# Changing a minibinder against exo-alpha-sialidase from Rhodospirillales

Target sequence, possibly a single domain of the enzyme: MTIALVDGFFTEAGSSDQVSLKDRFNLSLHGNFTATVVLQRSFDRGVTWHAVEALTAPIQTTGDEPEAYVNYRLSCTSYTAGPVFYRLSQ

Starting binder: SQVERMAKALVKAGISPEKARKAAKLIMRGYNFNQGRNAEEEGEEDDEELTEEELDEMEEQAGDKFSGAFEMAKEAAKKAS

In silico complex, binder last:
């Protein structure tokens, strides 16, 4: 059973919905795309966002967030071709 | 729904609403297959299938922004045949 999930796609620059993640979580980017997607996190419930990692190619990986009440999202900062399909979950 | 989001994006790129809706369904079907998800809407009754030629025409009209989407739609169409 997945407790937290954000999935979707980018067809232009923009940001995904945010999700609260703690401990191990999944990050997936998939598709045939030319774009930059930045994994971001927020310590203030989505008011300010900090870059964690910039991604420019398909990837299947995990992260680890030791602190409670941290929100994550994906932000597509440049977009040429896609879509970029994404998933953040635990 | 994500199908509706994809269809709206295709309409914005100039695809007719009817063709955009059909293409969006096929694109999302291809994405779900690649993710291993079940095809809850795969018991579709009357989906008019798009030919590869029609998909190529829409891809040309929509441009590079959607090239990956149409690649996925073509793969889904092949598996559905």
């Amino acid at each position: 059973m997945t407790i937290a999930l954000v999935d979707g796609f980018f067809t232009e620059a923009g940001s995904s919905d945010q999700v609260s993640l703690k401990d191990r979580f999944n990050l997936s980017l998939h598709g045939n795309f030319t774009a930059t997607v930045v994994l971001q996190r927020s310590f203030d419930r989505g008011v300010t966002w900090h870059a964690v990692e910039a991604l420019t190619a398909p990837i299947q990986t995990t992260g680890d967030e030791p602190e409670a009440y941290v929100n994550y999202r994906l932000s597509c900062t440049s977009y040429t071709a896609g879509p970029v399909f994404y998933r953040l979950s635990q | 729904s994500q199908v509706e989001r994809m269809a709206k994006a295709l309409v914005k790129a100039g695809i007719s609403p009817e063709k955009a809706r059909k293409a969006a369904k096929l694109i999302m079907r291809g994405y779900n297959f690649n993710q291993g998800r079940n095809a809850e809407e795969e018991g579709e009754e009357d989906d008019e299938e798009l030919t590869e030629e029609e998909l190529d025409e829409m891809e040309e009209q929509a441009g590079d922004k959607f090239s990956g989407a149409f690649e996925m739609a073509k793969e889904a169409a092949k598996k559905a045949s």

Nothing here was measured at the bench: the structures and all effects on binding are computer predictions.

## Round 1: Gln2→Asp

Gln2, in the binder's first helix, hydrogen-bonded to the backbone of target Asp7 and lay against target Phe9. Replacing it with aspartate left predicted affinity about the same, and the starting design remained the parent, the design on which the next change was made. The shorter Asp2 lost the hydrogen bond and only grazed Phe9, which suggests that the glutamine's contacts contributed little.

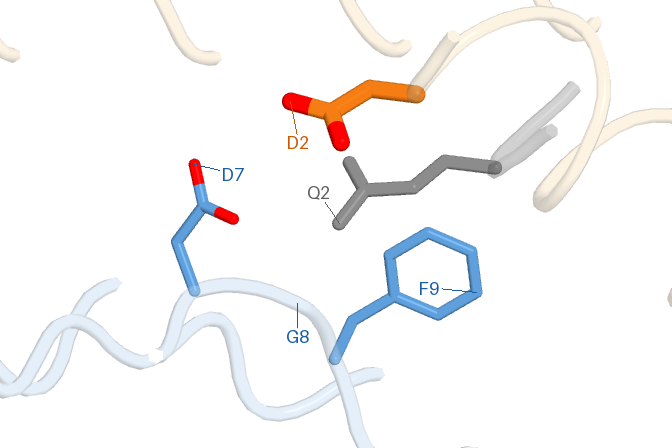
Gln2→Asp near target Asp7, Gly8 and Phe9, with the old side chain gray, the new one orange and target residues blue. The close-ups each come from a single predicted structure, whose polar contacts are dashed; the text follows the consensus of the predictions, so the two can differ.

## Round 2: Phe33→Tyr/Asp64→Pro

Binder Phe33, in helix 2, had no lasting contact with the target, while loop residue Asp64 brushed target Thr80, Ala81 and Gly82. Computed binding hardly moved, so the parent stayed. Tyr33 was also out of contact, and Pro64 skimmed Ala81 and Gly82. Both positions seemed too peripheral for an added hydroxyl or a lost charge to matter.

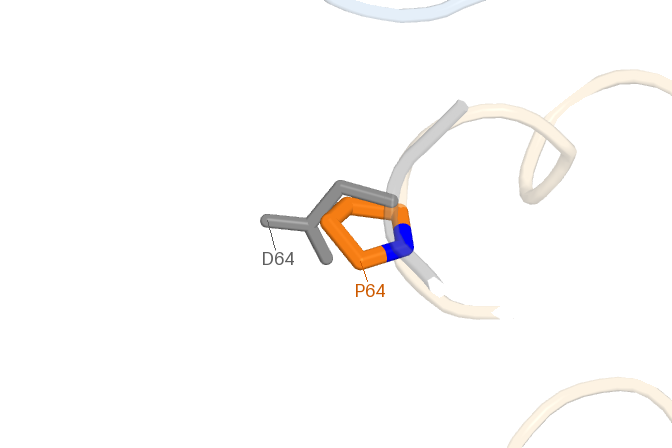
Asp64→Pro, with no target residue near enough to be drawn.

## Round 3: Arg5→Phe/Ala9→Leu

In the binder's first helix, Arg5 rested on target Phe9 and hydrogen-bonded to its backbone, and Ala9 sat against target Thr11. The pair of changes was predicted to weaken binding and was dropped. The variant could not be placed reliably on the target, leaving no new contacts to read. Phenylalanine cannot donate a side-chain hydrogen bond, and leucine may have crowded a space suited to alanine, but either or both could have been responsible.

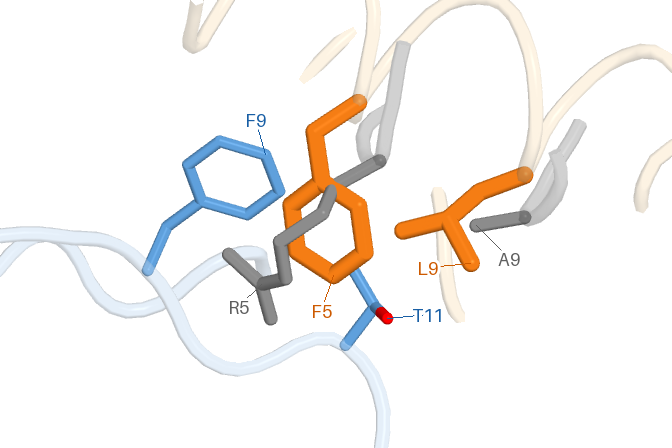
Arg5→Phe/Ala9→Leu with target Phe9 and Thr11.

## Round 4: Asp64→His

The binder's Asp64, in slight contact with target Thr80, Ala81 and Gly82, became histidine. The variant was level with the parent by the score and was not kept. His64 made the same glancing contacts, so this loop position appeared indifferent to whether it held an acid or a ring.

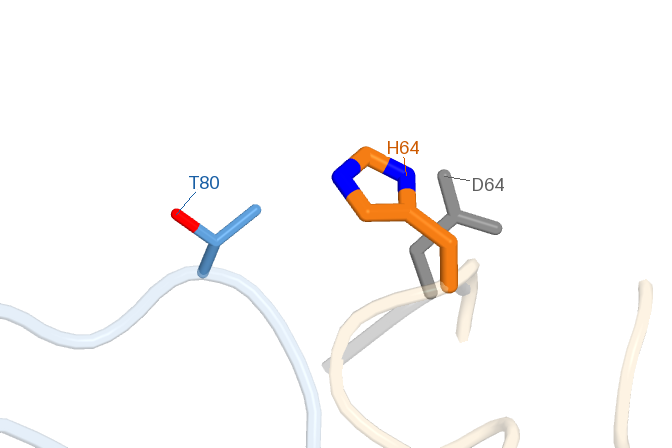
Asp64→His beside target Thr80.

## Round 5: Tyr31→Phe

Tyr31, in binder helix 2, leaned on target Phe85. Removing its hydroxyl made no appreciable difference to the modelled interaction, and tyrosine was retained. Phe31 still met Phe85 and also lay against target His30. The aromatic ring, common to both residues, was probably the useful part.

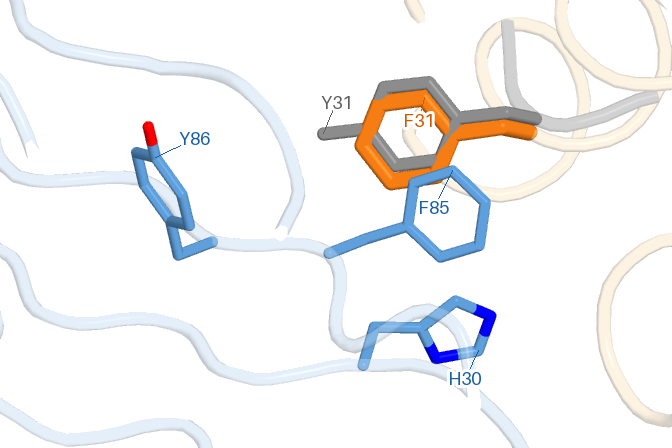
Tyr31→Phe with target His30, Phe85 and Tyr86.

## Round 6: Met72→Leu

Met72 reached from binder helix 4 to target Phe85. With leucine in its place, computed binding went up, and this variant became the parent. Leu72 had the same partner, so the contacts alone did not explain the gain. Leucine is branched and less flexible than methionine, and it may have fitted the aromatic ring with less loss of freedom.

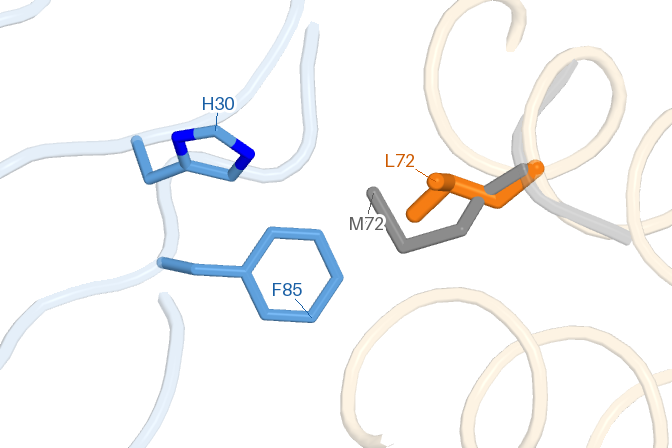
Met72→Leu with target His30 and Phe85.

## Round 7: Phe33→Tyr

Binder Phe33, still without a steady partner on the target, was now changed on its own. Predicted affinity was essentially unchanged, and the parent kept phenylalanine. Tyr33 did not engage the target either, in agreement with round 2.

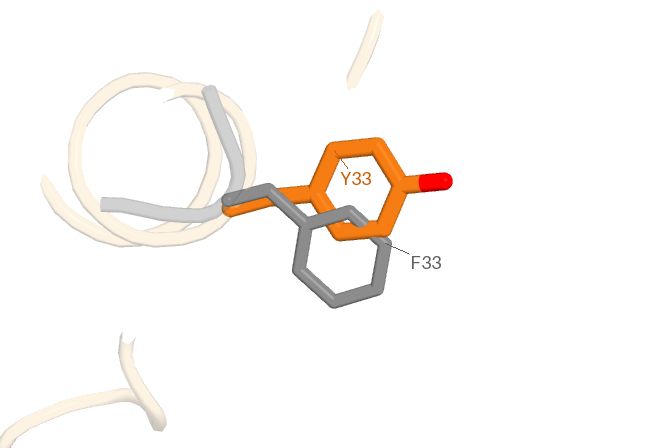
Phe33→Tyr, with no target residue close enough to show.

## Round 8: Phe66→Leu/Ala69→Asn

Binder Phe66, in the loop before helix 4, touched target Thr11, and Ala69, within that helix, sat against target Pro83. This variant was inferior by the score and was discarded. Its position on the target was too uncertain to assign contacts. A larger, polar asparagine may have been a poor match for the nonpolar proline ring, although the loss of the aromatic ring at 66 could also have contributed.

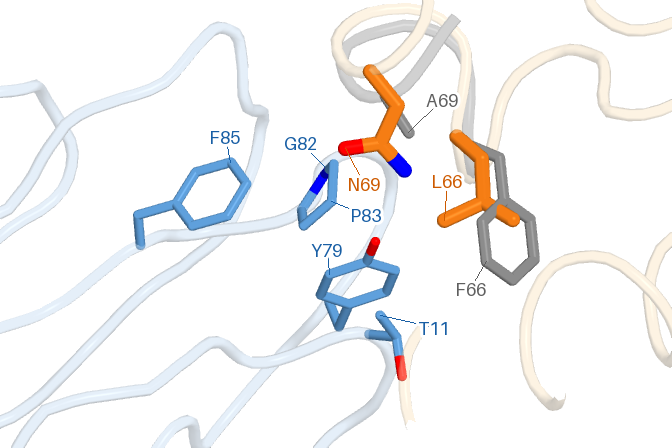
Phe66→Leu/Ala69→Asn with target Thr11, Tyr79, Gly82, Pro83 and Phe85.

## Round 9: Gln2→Ser/Asn34→Asp

Binder Gln2 still contacted target Phe9 and the Asp7 backbone, whereas Asn34, in helix 2, had no stable partner. The modelled interaction got stronger, and both changes were carried forward.

Ser2 only brushed Phe9, but Asp34 formed a hydrogen bond to target His30, and binder Met6 gained contact with target Pro83. A carboxylate is a good acceptor for a histidine NH, making the new bond a plausible cause. Neither change was tested alone, however.

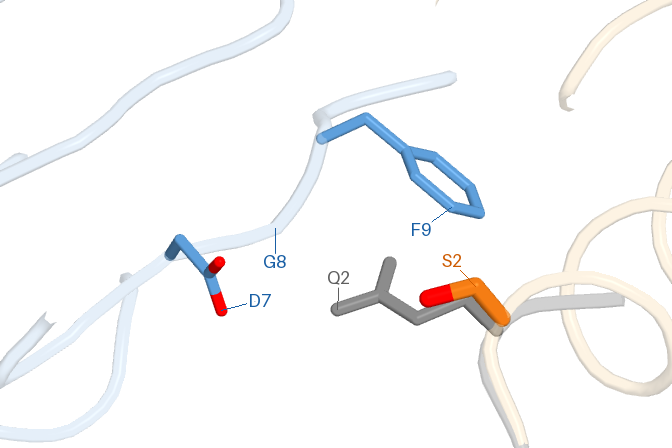
Gln2→Ser near target Asp7, Gly8 and Phe9.

## Round 10: Asp34→Gln/Gln35→Asn

These neighbors in binder helix 2 both faced target His30, Asp34 with its hydrogen bond and Gln35 with a faint touch. Predicted affinity was lower, so the parent stood. Gln34 made no persistent contact, Asn35 remained marginal, and binder Met6 lost its contact with target Pro83. This roughly mirrored round 9 and supported a role for the aspartate, without isolating it.

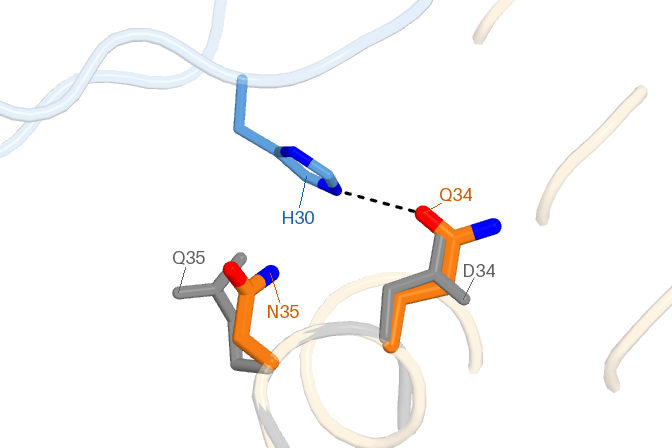
Asp34→Gln/Gln35→Asn beside target His30.

## Round 11: Arg5→Lys

Binder Arg5 lay along target Phe9 and donated a hydrogen bond to its backbone. Lysine was predicted to bind about equally well and was not adopted in this round. Lys5 preserved both interactions, presumably because it too offers a long hydrocarbon stem ending in a positively charged donor.

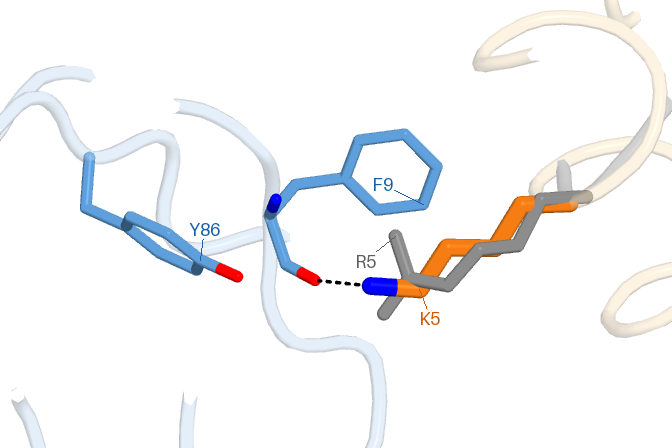
Arg5→Lys with target Phe9 and Tyr86.

## Round 12: Met28→Asn/Leu72→Met

Met28, in binder helix 2, spanned target Phe9 and Phe85, and binder Leu72 also rested on Phe85. Computed binding went down sharply, and the variant was rejected.

Met72 still reached Phe85, but Asn28 had no steady hold on the target. Binder Ser67 gained a backbone hydrogen bond with target Gly82, while helix 1 lost the Arg5 bond to target Phe9, the Ala9 contact with target Thr11, and the salt bridge from Lys12 to target Glu12. Undoing round 6 probably cost something. The wider disruption suggested that a short, polar residue at 28 also removed a hydrophobic support that helped seat the binder.

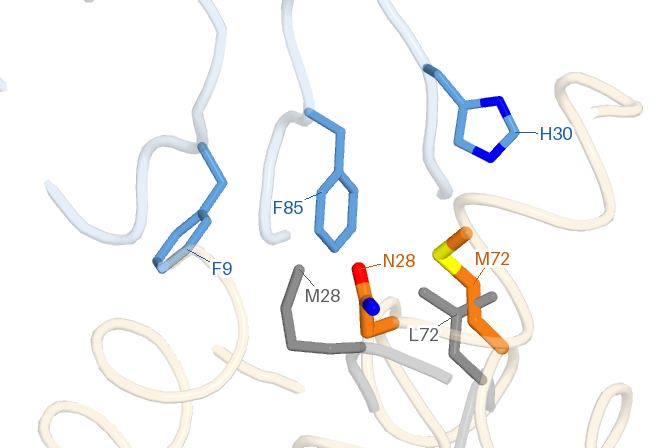
Met28→Asn/Leu72→Met with target Phe9, His30 and Phe85.

## Round 13: Gln35→Met

The binder's Gln35 only skimmed target His30. Methionine there was predicted to strengthen binding and entered the parent. Met35 settled against His30, and because this was a single change, the gain belonged to it. A histidine ring has flat faces as well as polar edges, and a flexible, nonpolar side chain likely covered it better than an amide did.

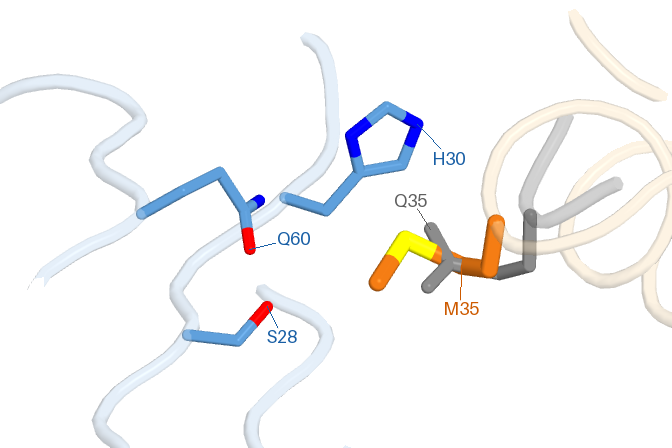
Gln35→Met with target Ser28, His30 and Gln60.

## Round 14: Arg5→Phe/Tyr31→Phe/Phe66→Leu/Leu72→Asp

In the parent, Arg5 engaged target Phe9 and its backbone, Tyr31 lay against target His30 and Phe85, Phe66 touched target Thr11, and Leu72 rested on Phe85. Predicted affinity was far lower after these changes, and none was kept.

Phe31 and Leu66 retained their positions' partners, and Phe5 met Phe9 without the hydrogen bond. Asp72 left Phe85 and only grazed target Asn32, while binder Asp34 stopped lying against His30. Putting a charge beside a hydrophobic ring was a likely cost, as was losing the donor at 5, but the effects could not be separated.

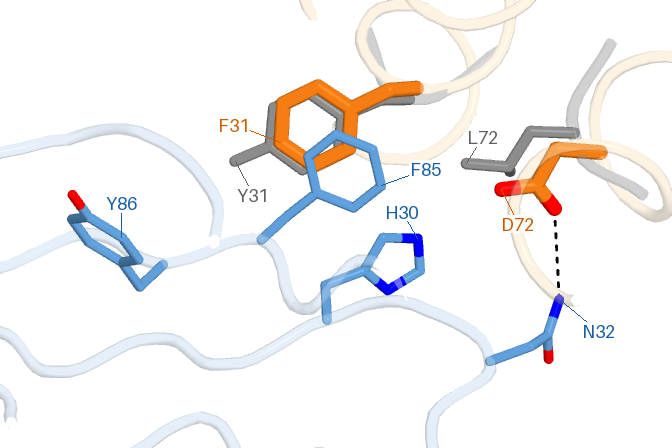
Tyr31→Phe and Leu72→Asp with target His30, Asn32, Phe85 and Tyr86.

## Round 15: Ile27→Thr

Ile27, in binder helix 2, lay at the fringe of target Phe85. With threonine, the modelled interaction was about as strong as before, and the parent was unchanged. Thr27 was just as marginal, so there was apparently little hydrophobic contact to lose.

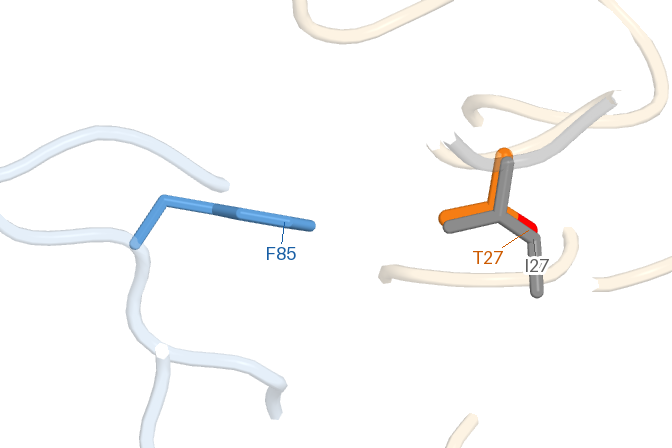
Ile27→Thr near target Phe85.

## Round 16: Ser2→Gln/Met35→Gln/Asp64→Thr/Glu71→Ser

Binder Ser2 brushed target Phe9, Met35 covered target His30, and Asp64 skirted target Thr80, Ala81 and Gly82. Glu71, in binder helix 4, hydrogen-bonded to target Asn32. The combination was much inferior by the score and was set aside.

Gln2 recovered its original contacts, Gln35 hydrogen-bonded to His30, and Thr64 stayed peripheral. Ser71, probably too short to reach Asn32, had no lasting contact. Giving up Met35 and the Glu71 bond offered the likeliest explanation, with the share of each unknown. The hydrogen bonds gained at 2 and 35 did not make up the loss.

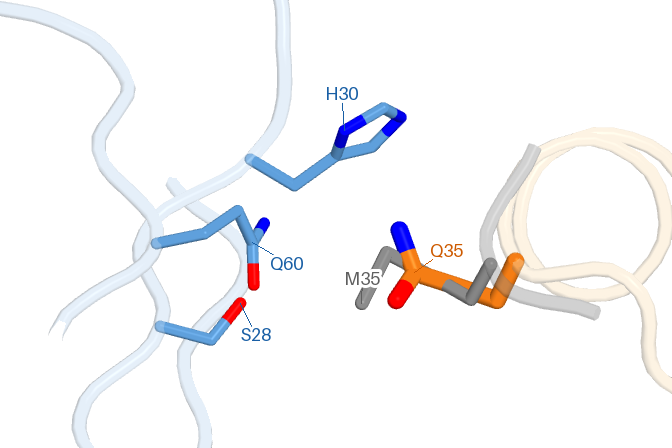
Met35→Gln with target Ser28, His30 and Gln60.

## Round 17: Tyr31→Phe/Leu72→Phe

Binder Tyr31 and Leu72 shared target Phe85, with Tyr31 also against target His30. Making both phenylalanine was predicted to weaken binding, so the parent was retained.

Phe31 kept both partners, and Phe72 touched target Gly31 as well as Phe85, but binder Asp34 no longer lay against His30. Since Tyr31→Phe had been neutral in round 5, excess bulk at 72 was a reasonable suspect. That test used an earlier parent, though, and both variants combining Phe31 with Asp34 lost the same His30 contact, so the hydroxyl may have mattered by now.

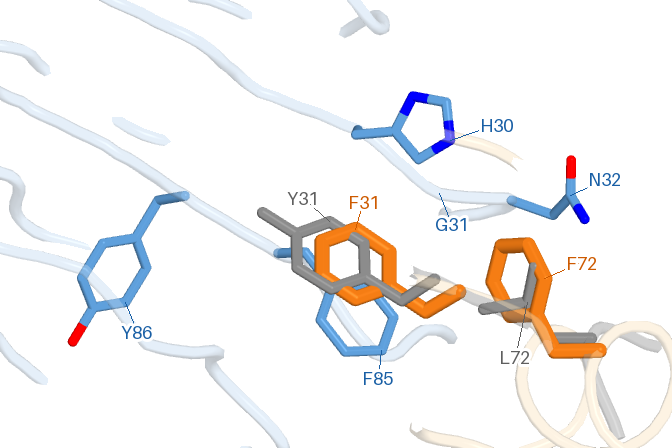
Tyr31→Phe/Leu72→Phe with target His30, Gly31, Asn32, Phe85 and Tyr86.

## Round 18: Arg5→Lys/Ile27→Thr/Asp64→Pro/Phe66→Met

Binder Arg5 engaged target Phe9 and its backbone, and Phe66 touched target Thr11. Ile27 was at the edge of target Phe85, and Asp64 at the edge of target Thr80, Ala81 and Gly82. Computed binding went up, and all four changes passed into the parent.

Each new residue kept its predecessor's contacts, and binder Ala69 lost a backbone hydrogen bond with target Gly82, so the contacts gave no clear explanation. Lys5, Thr27 and Pro64 had each appeared in neutral variants, leaving Met66 as a candidate. Its flexibility might have improved the fit, perhaps with proline stiffening the loop, but no variant isolated it.

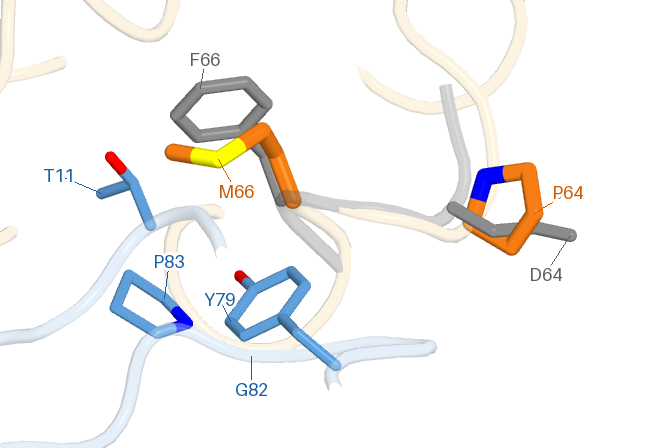
Asp64→Pro and Phe66→Met with target Thr11, Tyr79, Gly82 and Pro83.

## Round 19: Arg37→Leu/Met58→Leu

Neither Arg37, in a binder loop, nor Met58, in helix 3, had a steady target contact in this parent. In the starting design, Arg37 had formed a salt bridge with target Asp7 while lying close to target Arg87. Predicted affinity was higher with the two leucines, and both were kept.

Leu37 just reached Arg87, and Leu58 stayed out of contact. Removing a positive charge near Arg87 may have eased repulsion, or Leu58 may have steadied the binder's fold. The sparse contacts could not settle this.

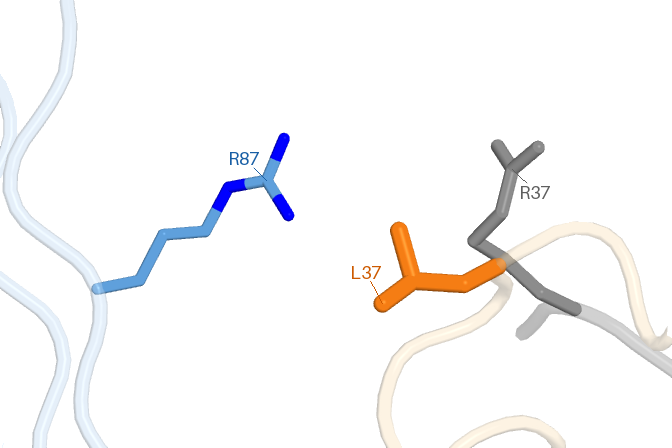
Arg37→Leu near target Arg87.

## The resulting design

The round 19 variant was the best overall, with a confidently modelled interface and predicted binding far stronger than at the start. It carried Gln2→Ser/Arg5→Lys/Ile27→Thr/Asn34→Asp/Gln35→Met/Arg37→Leu/Met58→Leu/Asp64→Pro/Phe66→Met/Met72→Leu.

Final binder: SSVEKMAKALVKAGISPEKARKAAKLTMRGYNFDMGLNAEEEGEEDDEELTEEELDELEEQAGPKMSGAFELAKEAAKKAS

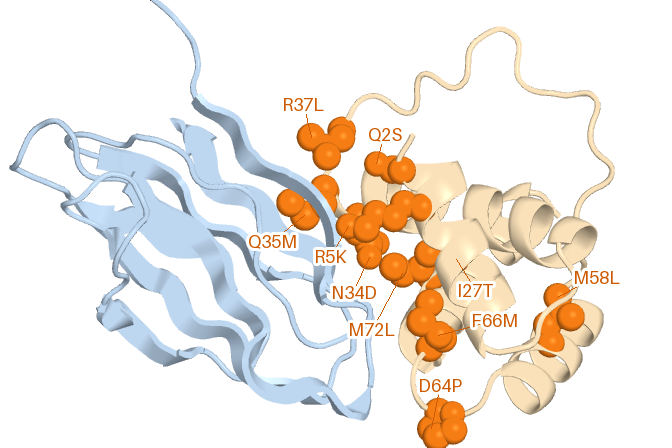
The final complex, with the target pale blue, the binder pale orange and side chains that differ from the start as orange spheres.

## What this target wants from a binder

The predictions favored nonpolar cover over target Phe9, Pro83 and Phe85, supplied by binder Met6, Met28, Tyr31, Ala69 and Leu72. Leucine was the preferred residue at 72, ahead of methionine in a direct comparison. Around target His30, they favored an aromatic ring at binder position 31, a flexible hydrophobic residue at 35 and, less certainly, aspartate at 34. Target Thr11 was met by the binder's small Ala9 and nonpolar Met66.

Polar contacts bordered this surface. Lysine or arginine at binder position 5 served the target Phe9 backbone equally well, binder Lys12 paired with target Glu12, and binder Glu71 reached target Asn32. The backbones of binder Lys65 and Gly68 hydrogen-bonded to target Gly82, with Lys65 also engaging target Tyr79. Of these positions, only 5 was tested alone. Binder positions 2, 27, 33 and 64 tolerated substitution.

The predictions argued against short polar or charged residues at binder positions 28, 69 and 72, extra bulk at 9 or 72, and loss of the hydrogen-bonding side chains at 5, 34 and 71. They may also have disfavored a positive charge near target Arg87. These cautions all came from combined changes, so they were less secure than the individual predicted gains from Leu72 and Met35.